Mutations in a nanobody against a Tsukamurella protein

The starting design was a nanobody modelled with all three of its binding loops, CDR1, CDR2 and CDR3, against a glyoxalase/fosfomycin resistance/dioxygenase domain-containing protein from Tsukamurella. All structures here were predicted, and all outcomes were computed from their interfaces rather than measured.

Target sequence: MNSKKHERWRARLDDAVIEAHDWARRALAARHAPQVQTLALYVNDVDASAAWYQDALGVTWTREKHTAGPEHVSAQVDGLLIELYPRGDRPASRVRIELSVGDRFGNADQAPEPIPRRLTDPDGNTVVVTLRD

Starting nanobody: EVQLVESGGGLVQPGGSLRLSCAASGFSFDYYGMSWVRQAPGKGLEWIGRIGFLGNRKYNPSLESLVTISRDNSKNTLYLQMNSLRAEDTATYYCARPGVYAPDYDPNGMDYWGQGTTVTVSS

Predicted structure:
């Protein structure tokens, strides 16, 4: 029986267990961390912004009305609820949104600009689209 | 008031080409995607394709080799170029502004329609 071979086998197993344990700890922590649920934008023209985001990102909208608030639209983007509200008396939202997309995003659309791309929405928000992976 | 007015229809021989135009007014044309839809006599609506405000195009796969959609945002005008026309391409051609609550290819999801322009492909 080769005892050096057995000891090297056991040392590799211990390293693998340590690495698996570290991976599990990080995965558990990521599962419980905060996640962004909703991004609400206050916009000058809900219909114009909805059309713009549909063309830019392929987003499909649903009309919504809550009892206490104005009519708005919402869309799911990979677990994130994006909402567009009429701005009313407040200034329109001014944000930068960065999104990652798969390498097949927009293949059927013959998009004119390559990814990464930087877009400006109707209210002056910056939308950056990058490749995932 | 949103208005879409098609023009350029008429009689064309088989194998011929034709360019249709759609003049848009009453909305910020350069923020919206636009679509072409046709209806052959006695048939249902058939989606032809769509062009986004960035010039990104999507076509009905059965028509992709026959058509090209373009737009000139400075003139608020949508175009449909059709080539190698066949008798089966005889139809009324509509431009439409898609809504954002239905898939692009669904004619029932269009918010506004033009009156249509008729193309007849015949000897």
């Amino acid at each position: 029986m080769n005892s050096k071979k057995h000891e090297r086998w056991r040392a590799r197993l211990d390293d693998a267990v340590i690495e698996a344990h570290d991976w599990a700890r990080r995965a558990l922590a990521a599962r419980h961390a905060p996640q962004v649920q909703t991004l609400a934008l206050y916009v000058n023209d809900v219909d114009a912004s909805a059309a713009w985001y549909q063309d830019a990102l392929g987003v499909t909208w649903t009309r919504e009305k809550h009892t206490a608030g104005p009519e708005h639209v919402s869309a799911q983007v990979d677990g994130l609820l994006i909402e567009l509200y009429p701005r009313g008396d407040r200034p329109a939202s001014r944000v930068r949104i960065e999104l990652s997309v798969g390498d097949r995003f927009g293949n059927a659309d013959q998009a004119p600009e390559p990814i990464p791309r930087r877009l400006t929405d109707p209210d002056g928000n910056t939308v950056v689209v990058t490749l995932r992976d | 008031e949103v208005q879409l007015v098609e023009s350029g229809g008429g009689l064309v021989q088989p194998g011929g080409s034709l360019r249709l135009s759609c003049a848009a007014s009453g909305f910020s044309f350069d923020y919206y995607g636009m679509s072409w839809v046709r209806q052959a006599p006695g048939k249902g609506l058939e989606w032809i394709g769509r062009i986004g405000f960035l010039g990104n195009r999507k076509y009905n796969p059965s028509l992709e080799s026959l058509v090209t959609i373009s737009r000139d945002n400075s003139k608020n005008t949508l175009y449909l170029q059709m080539n190698s026309l066949r008798a089966e391409d005889t139809a009324t051609y509509y431009c439409a502004r898609p809504g954002v609550y239905a898939p692009d290819y669904d004619p029932n999801g269009m918010d506004y329609w033009g009156q249509g322009t008729t193309v007849t492909v015949s000897s």

Residues are numbered sequentially along each chain, not by an antibody scheme. The loops gathered around a target helix. In CDR1, Tyr32 lay against the helix's Ala48 and Ala51, and the backbone of Gly33 hydrogen-bonded to its Asp55. In CDR2, Arg50 formed a salt bridge with that same aspartate, while Phe53 rested on it and on target Trp52. CDR3 reached from the helix to target Trp61 and nearby strands through Val100 and Tyr101. Each variant was made from the running best and compared with it.

G99A, in CDR3, made the nanobody far less likely to bind, by the model. Gly99 had only grazed target Gln54, and with alanine the complex could not be placed reliably. The added methyl group may have disturbed the loop, but the contacts do not explain so large a loss.

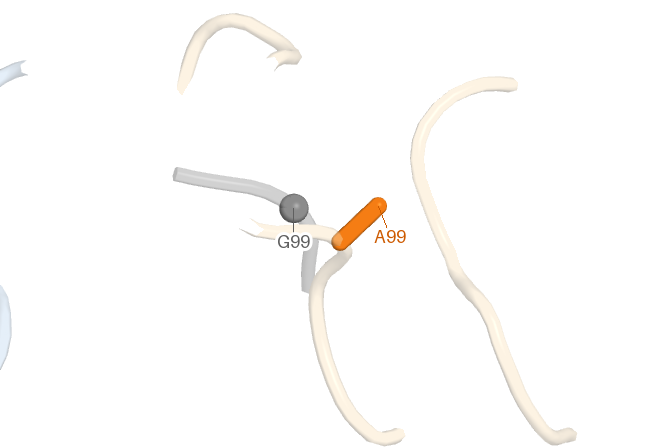
G99A is shown with the old side chain in gray and the new one in orange; target residues, blue in close-ups, are too distant to appear here. Each close-up shows one of several predicted models, with close polar atoms joined by dashes; some don't hold up in repeat predictions, and the text doesn't count them.

G99S raised the predicted likelihood of binding and became the running best. Serine made no consistent contact with the target, so any benefit was probably indirect. Its hydroxyl, which alanine lacks, may have helped hold CDR3 in a suitable shape.

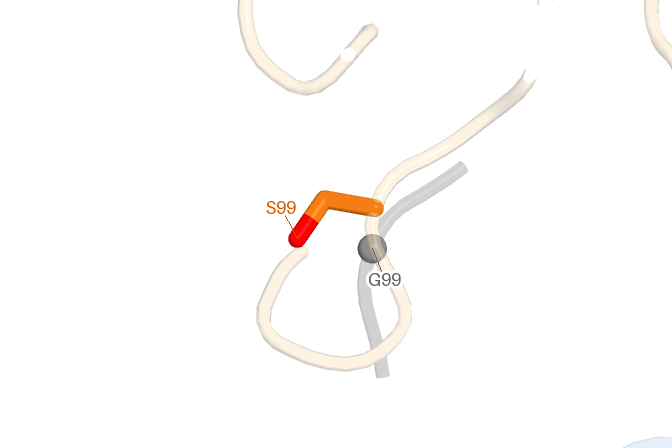
G99S is shown close up, with no target residue near enough to draw.

Y31F, in CDR1, left the modelled chance of binding about the same and was not kept. Both rings lay against target Pro122, suggesting that this contact had little use for the tyrosine hydroxyl.

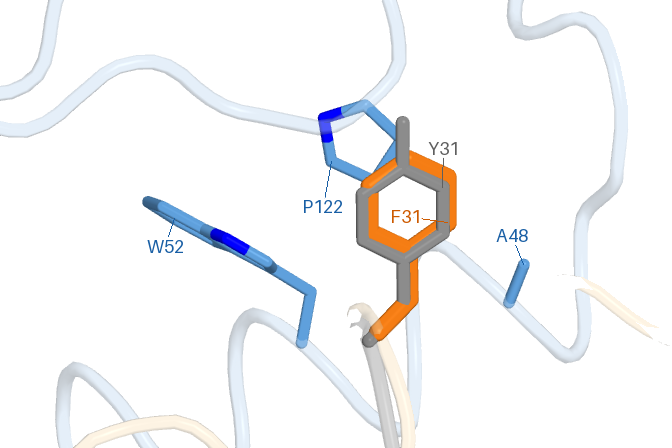
Y31F is shown with target Ala48, Trp52 and Pro122.

With V100Y in CDR3, the model judged binding far less likely. Valine had fitted against Ala50, Ala51 and Gln54 of the target helix, with a backbone hydrogen bond to Gln54. Tyrosine gave no dependable arrangement of the complex, plausibly because its ring was too bulky for a place that suited a short, branched side chain.

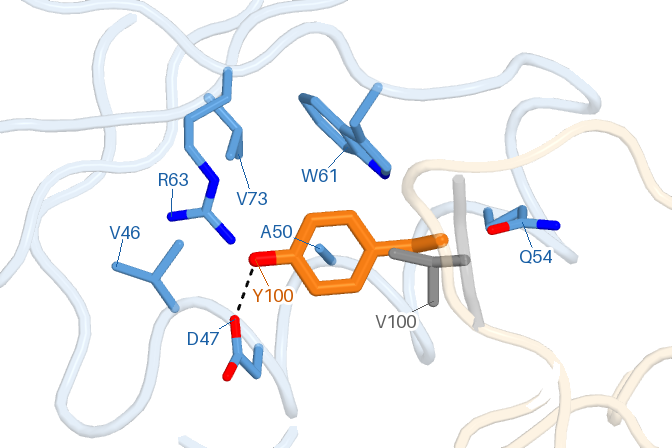
V100Y is shown among target residues including Ala50, Gln54 and Trp61.

Next door, Y101L sharply lowered the predicted chance of binding. The tyrosine had covered target Trp61, Arg63 and Val73, whereas the leucine variant had no clear binding position. Leucine is hydrophobic, but it lacks the flat face that can lie against tryptophan and arginine, which may account for the loss.

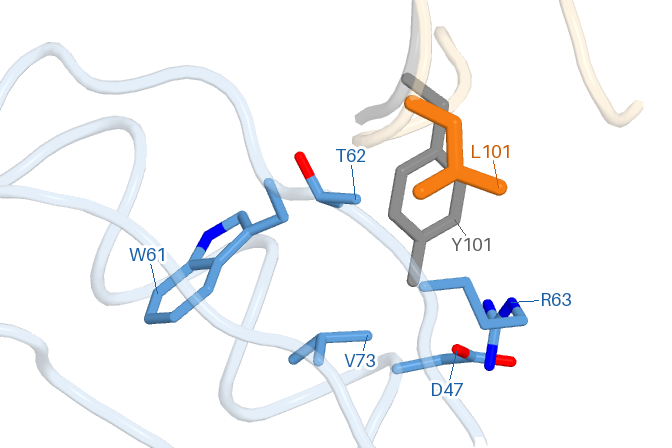
Y101L is shown with target residues including Trp61, Arg63 and Val73.

The CDR1 variant Y32R was less likely to bind, by the model. Tyrosine had touched target Ala48 and Ala51 and hydrogen-bonded to the Ala48 backbone, while arginine kept only the Ala51 contact. Alanines leave a helix surface open, and a rigid ring probably covered it better than a flexible, charged chain.

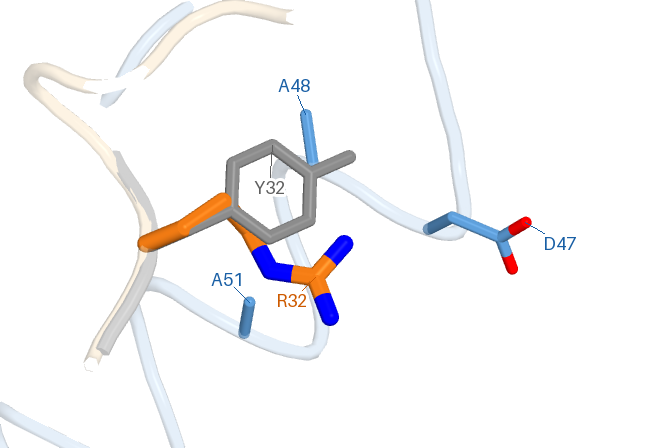
Y32R is shown beside target Asp47, Ala48 and Ala51.

D104P, in CDR3, made binding more likely in the model and joined G99S in the running best. Asp104 had hydrogen-bonded to target Gln54 in the starting design but by now had no stable partner, whereas proline settled against target Gly58. Elsewhere, binder Tyr32 gained a hydrogen bond to the backbone of target Asp47, and binder Tyr59 a backbone hydrogen bond to target Asp109, although binder Glu64 also brought a like charge near Asp109. Proline restricts the backbone, so it may have helped by stiffening the loop and adjusting how the nanobody sat.

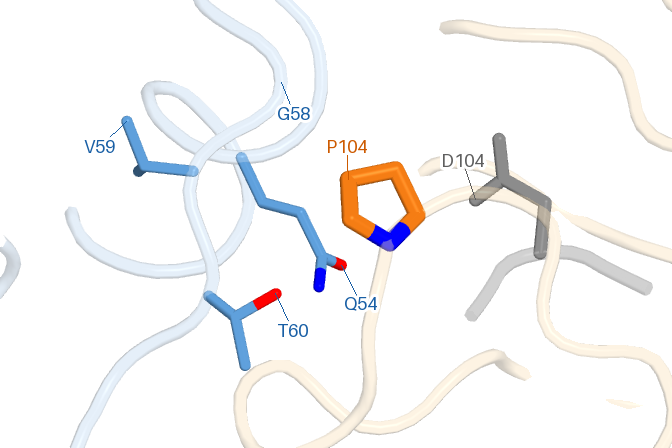
D104P is shown with target Gln54, Gly58, Val59 and Thr60, the old binder laid onto the new pose.

L54F, in CDR2, improved the predicted prospects of binding and was carried forward. Leucine had only brushed target Pro112, Glu113 and Leu119, while phenylalanine pressed against Pro112 and Arg117. Proline rings and arginine side chains both pair well with aromatic faces, a likely reason for the gain. Binder Tyr31 also reached target Ala48, although some contacts disappeared, including the recent ones from binder Tyr32 to the target's Asp47 backbone and from binder Pro104 to its Gly58.

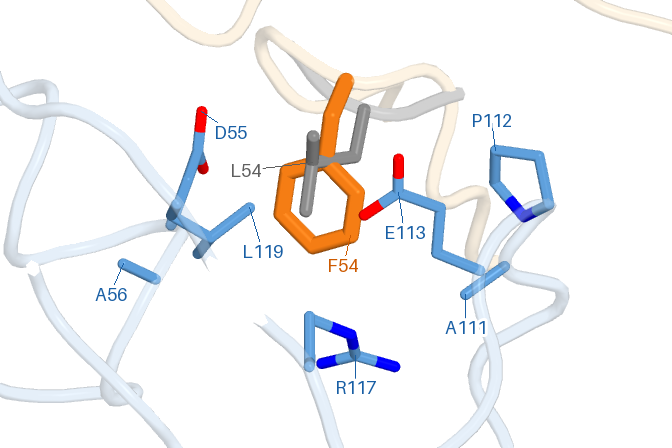
L54F is shown with target residues including Pro112, Glu113, Arg117 and Leu119.

V100E left the nanobody far less likely to bind, according to the model. In the running best, this CDR3 valine nestled against target Ala50, Ala51 and Trp61, and its backbone bonded to that of Trp61. No trustworthy complex emerged with glutamate. Burying a charge on this nonpolar patch would presumably cost its hydration and return little.

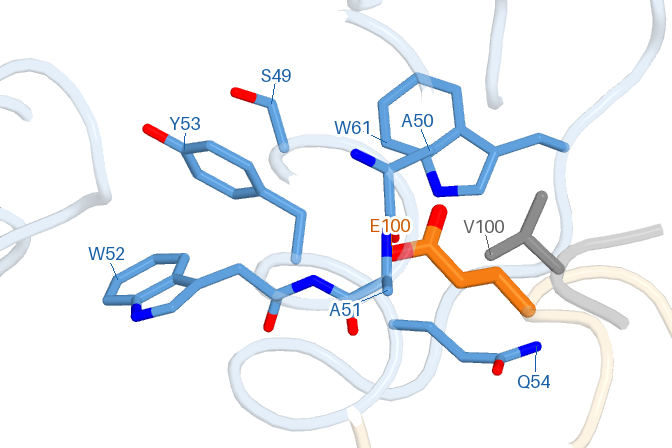
V100E is laid onto the earlier design's pose, with target residues including Ala50, Ala51 and Trp61.

Back in CDR2, F54Q reduced the computed likelihood of binding. The ring's packing against target Pro112 and Arg117 gave way to glancing contacts, and the backbone hydrogen bonds from binder Gly33 to target Asp55 and from binder Arg57 to target Gln110 were lost. Like leucine, glutamine seemed unable to fill this site as the ring did, so Phe54 stayed.

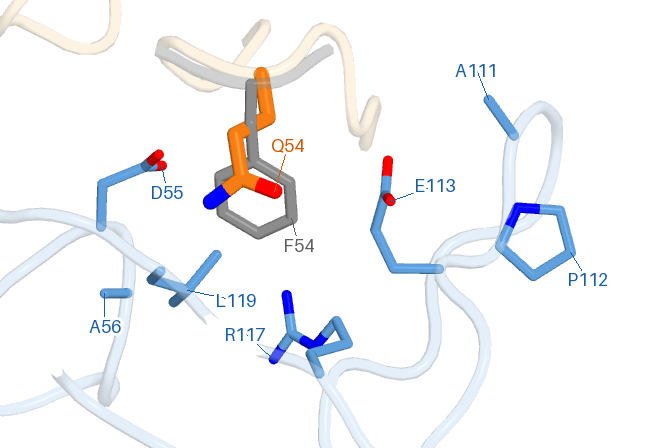
F54Q is shown with target residues including Asp55, Pro112 and Arg117.

The CDR3 variant Y101F was predicted to be about as likely to bind as the running best and was not adopted. Phenylalanine preserved the contacts with target Trp61, Thr62, Arg63 and Val73. Read alongside Y101L, this suggests that the aromatic ring mattered and its hydroxyl was dispensable.

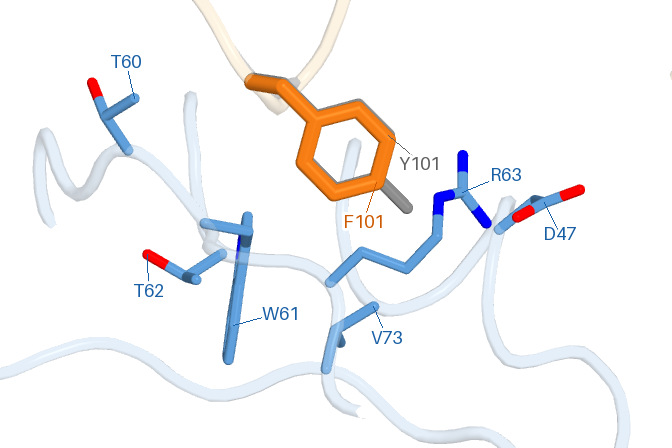
Y101F is shown with target residues including Trp61, Thr62, Arg63 and Val73.

After F53L in CDR2, binding was less likely, by the model. Leucine retained the contacts with target Trp52 and Asp55, including the backbone hydrogen bond, but missed Ala56. The neighbouring binder Phe54 left target Pro112 and Arg117 for the helix, and binder Gly33 lost its bond to Asp55. Shrinking one side chain appeared to draw its neighbour away from a useful position.

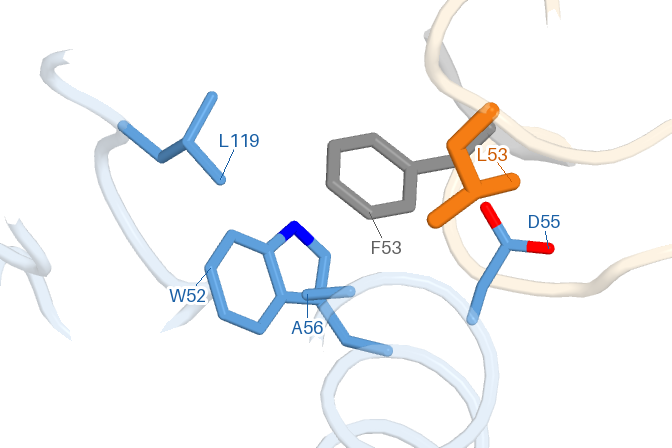
F53L is shown with target Trp52, Asp55, Ala56 and Leu119.

R57K, also in CDR2, made no appreciable difference to the predicted chance of binding, and arginine was retained. Lysine gave up the packing against target Gln110 but kept the hydrogen bond between the two backbones. Such a bond does not use the side chain, which may explain the tolerance.

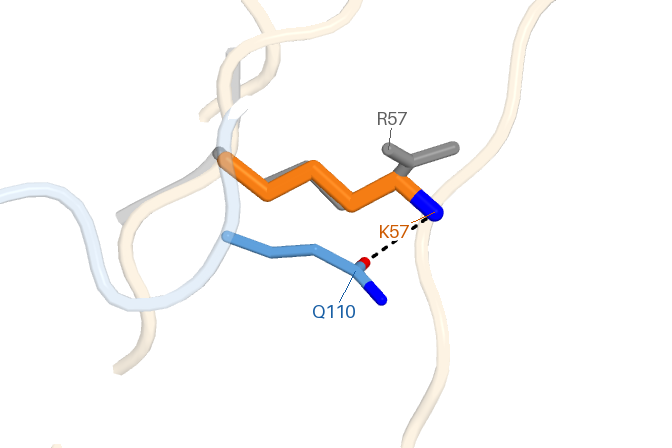
R57K is shown next to target Gln110.

The model found Y32S, in CDR1, far less likely to bind. Tyrosine had spanned target Asp47, Ala48 and Ala51 and bonded to the Ala48 backbone, whereas serine scarcely reached Ala51. Binder Gly33 and Arg57 lost their backbone hydrogen bonds too. A hydroxyl without the ring's reach was apparently of little use, and arginine may have cost less because it still rested on Ala51.

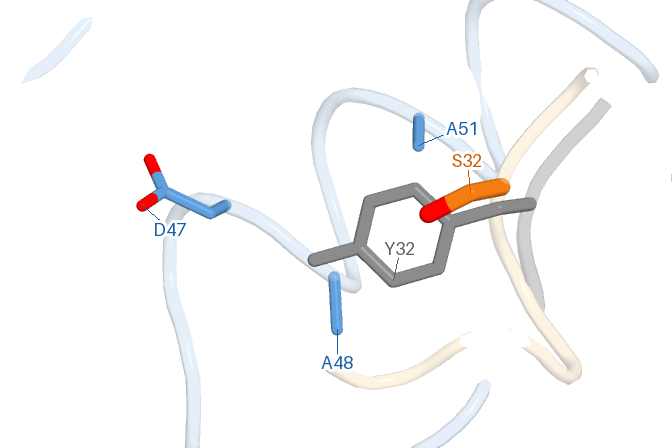
Y32S is shown beside target Asp47, Ala48 and Ala51.

With Y59N in CDR2, the modelled likelihood of binding held about level, and the running best stood. Neither side chain made lasting contact with the target. Binder Arg57 gained a hydrogen bond to target Gln110, and binder Lys58 a contact with target Asp109, without evident benefit.

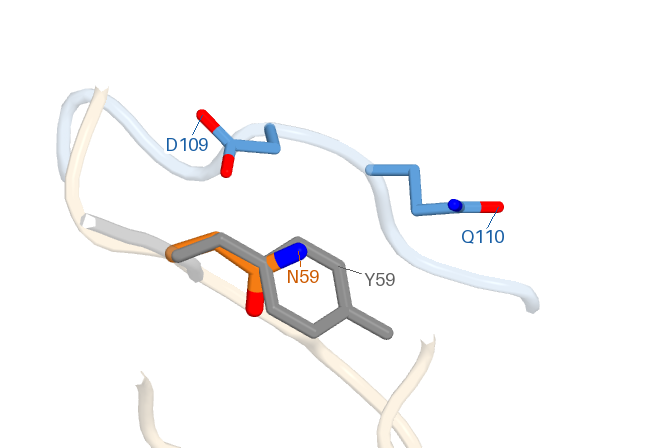
Y59N is shown with target Asp109 and Gln110.

S99T, in CDR3, was about equally likely to bind in the model, so serine remained. Both residues merely skimmed target Gln54. Because threonine is larger than alanine, bulk alone cannot explain the G99A result. A role for the hydroxyl within the nanobody would fit, though the target contacts do not establish one.

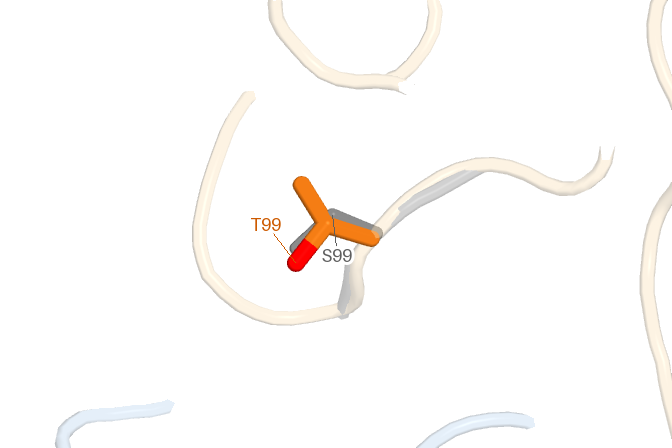
S99T is shown close up, with no target residue near enough to draw.

The best design overall carried L54F+G99S+D104P. By the model, it was far more likely to bind than the starting design, and its interface was predicted with confidence.

Final nanobody: EVQLVESGGGLVQPGGSLRLSCAASGFSFDYYGMSWVRQAPGKGLEWIGRIGFFGNRKYNPSLESLVTISRDNSKNTLYLQMNSLRAEDTATYYCARPSVYAPPYDPNGMDYWGQGTTVTVSS

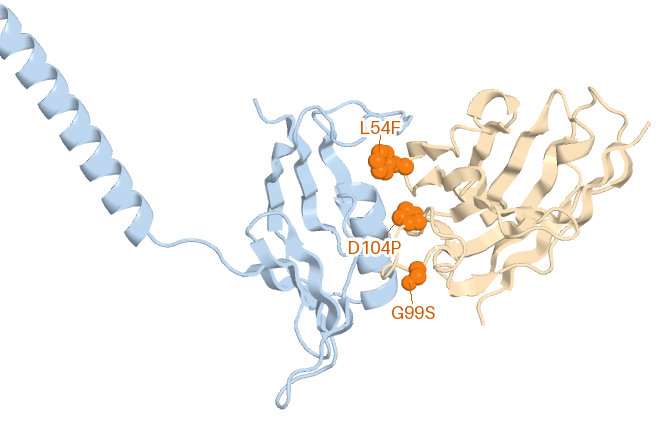
The whole final complex is shown with the target in pale blue, the binder in pale orange and the side chains changed by L54F+G99S+D104P as orange spheres.

Taken together, the predictions favored a binder that covered the target helix and its flanks with aromatic rings. On the binder, that meant tyrosine at 32 against the helix's alanines, phenylalanine at 53 against target Trp52 and Ala56, phenylalanine at 54 against target Pro112 and Arg117, and either ring at 101 over target Trp61 and Arg63. They also favored a compact, nonpolar valine at 100, with serine or threonine at 99 and proline at 104 probably shaping CDR3. Binder Arg50 and Gly33 engaged target Asp55 in both the starting and final designs, though neither was varied, while positions 31, 57 and 59 tolerated the substitutions tried. The predictions argued against trading the rings at 32, 53, 54 or 101 for nonaromatic side chains, putting a bulky ring or a negative charge at 100, or placing alanine at 99.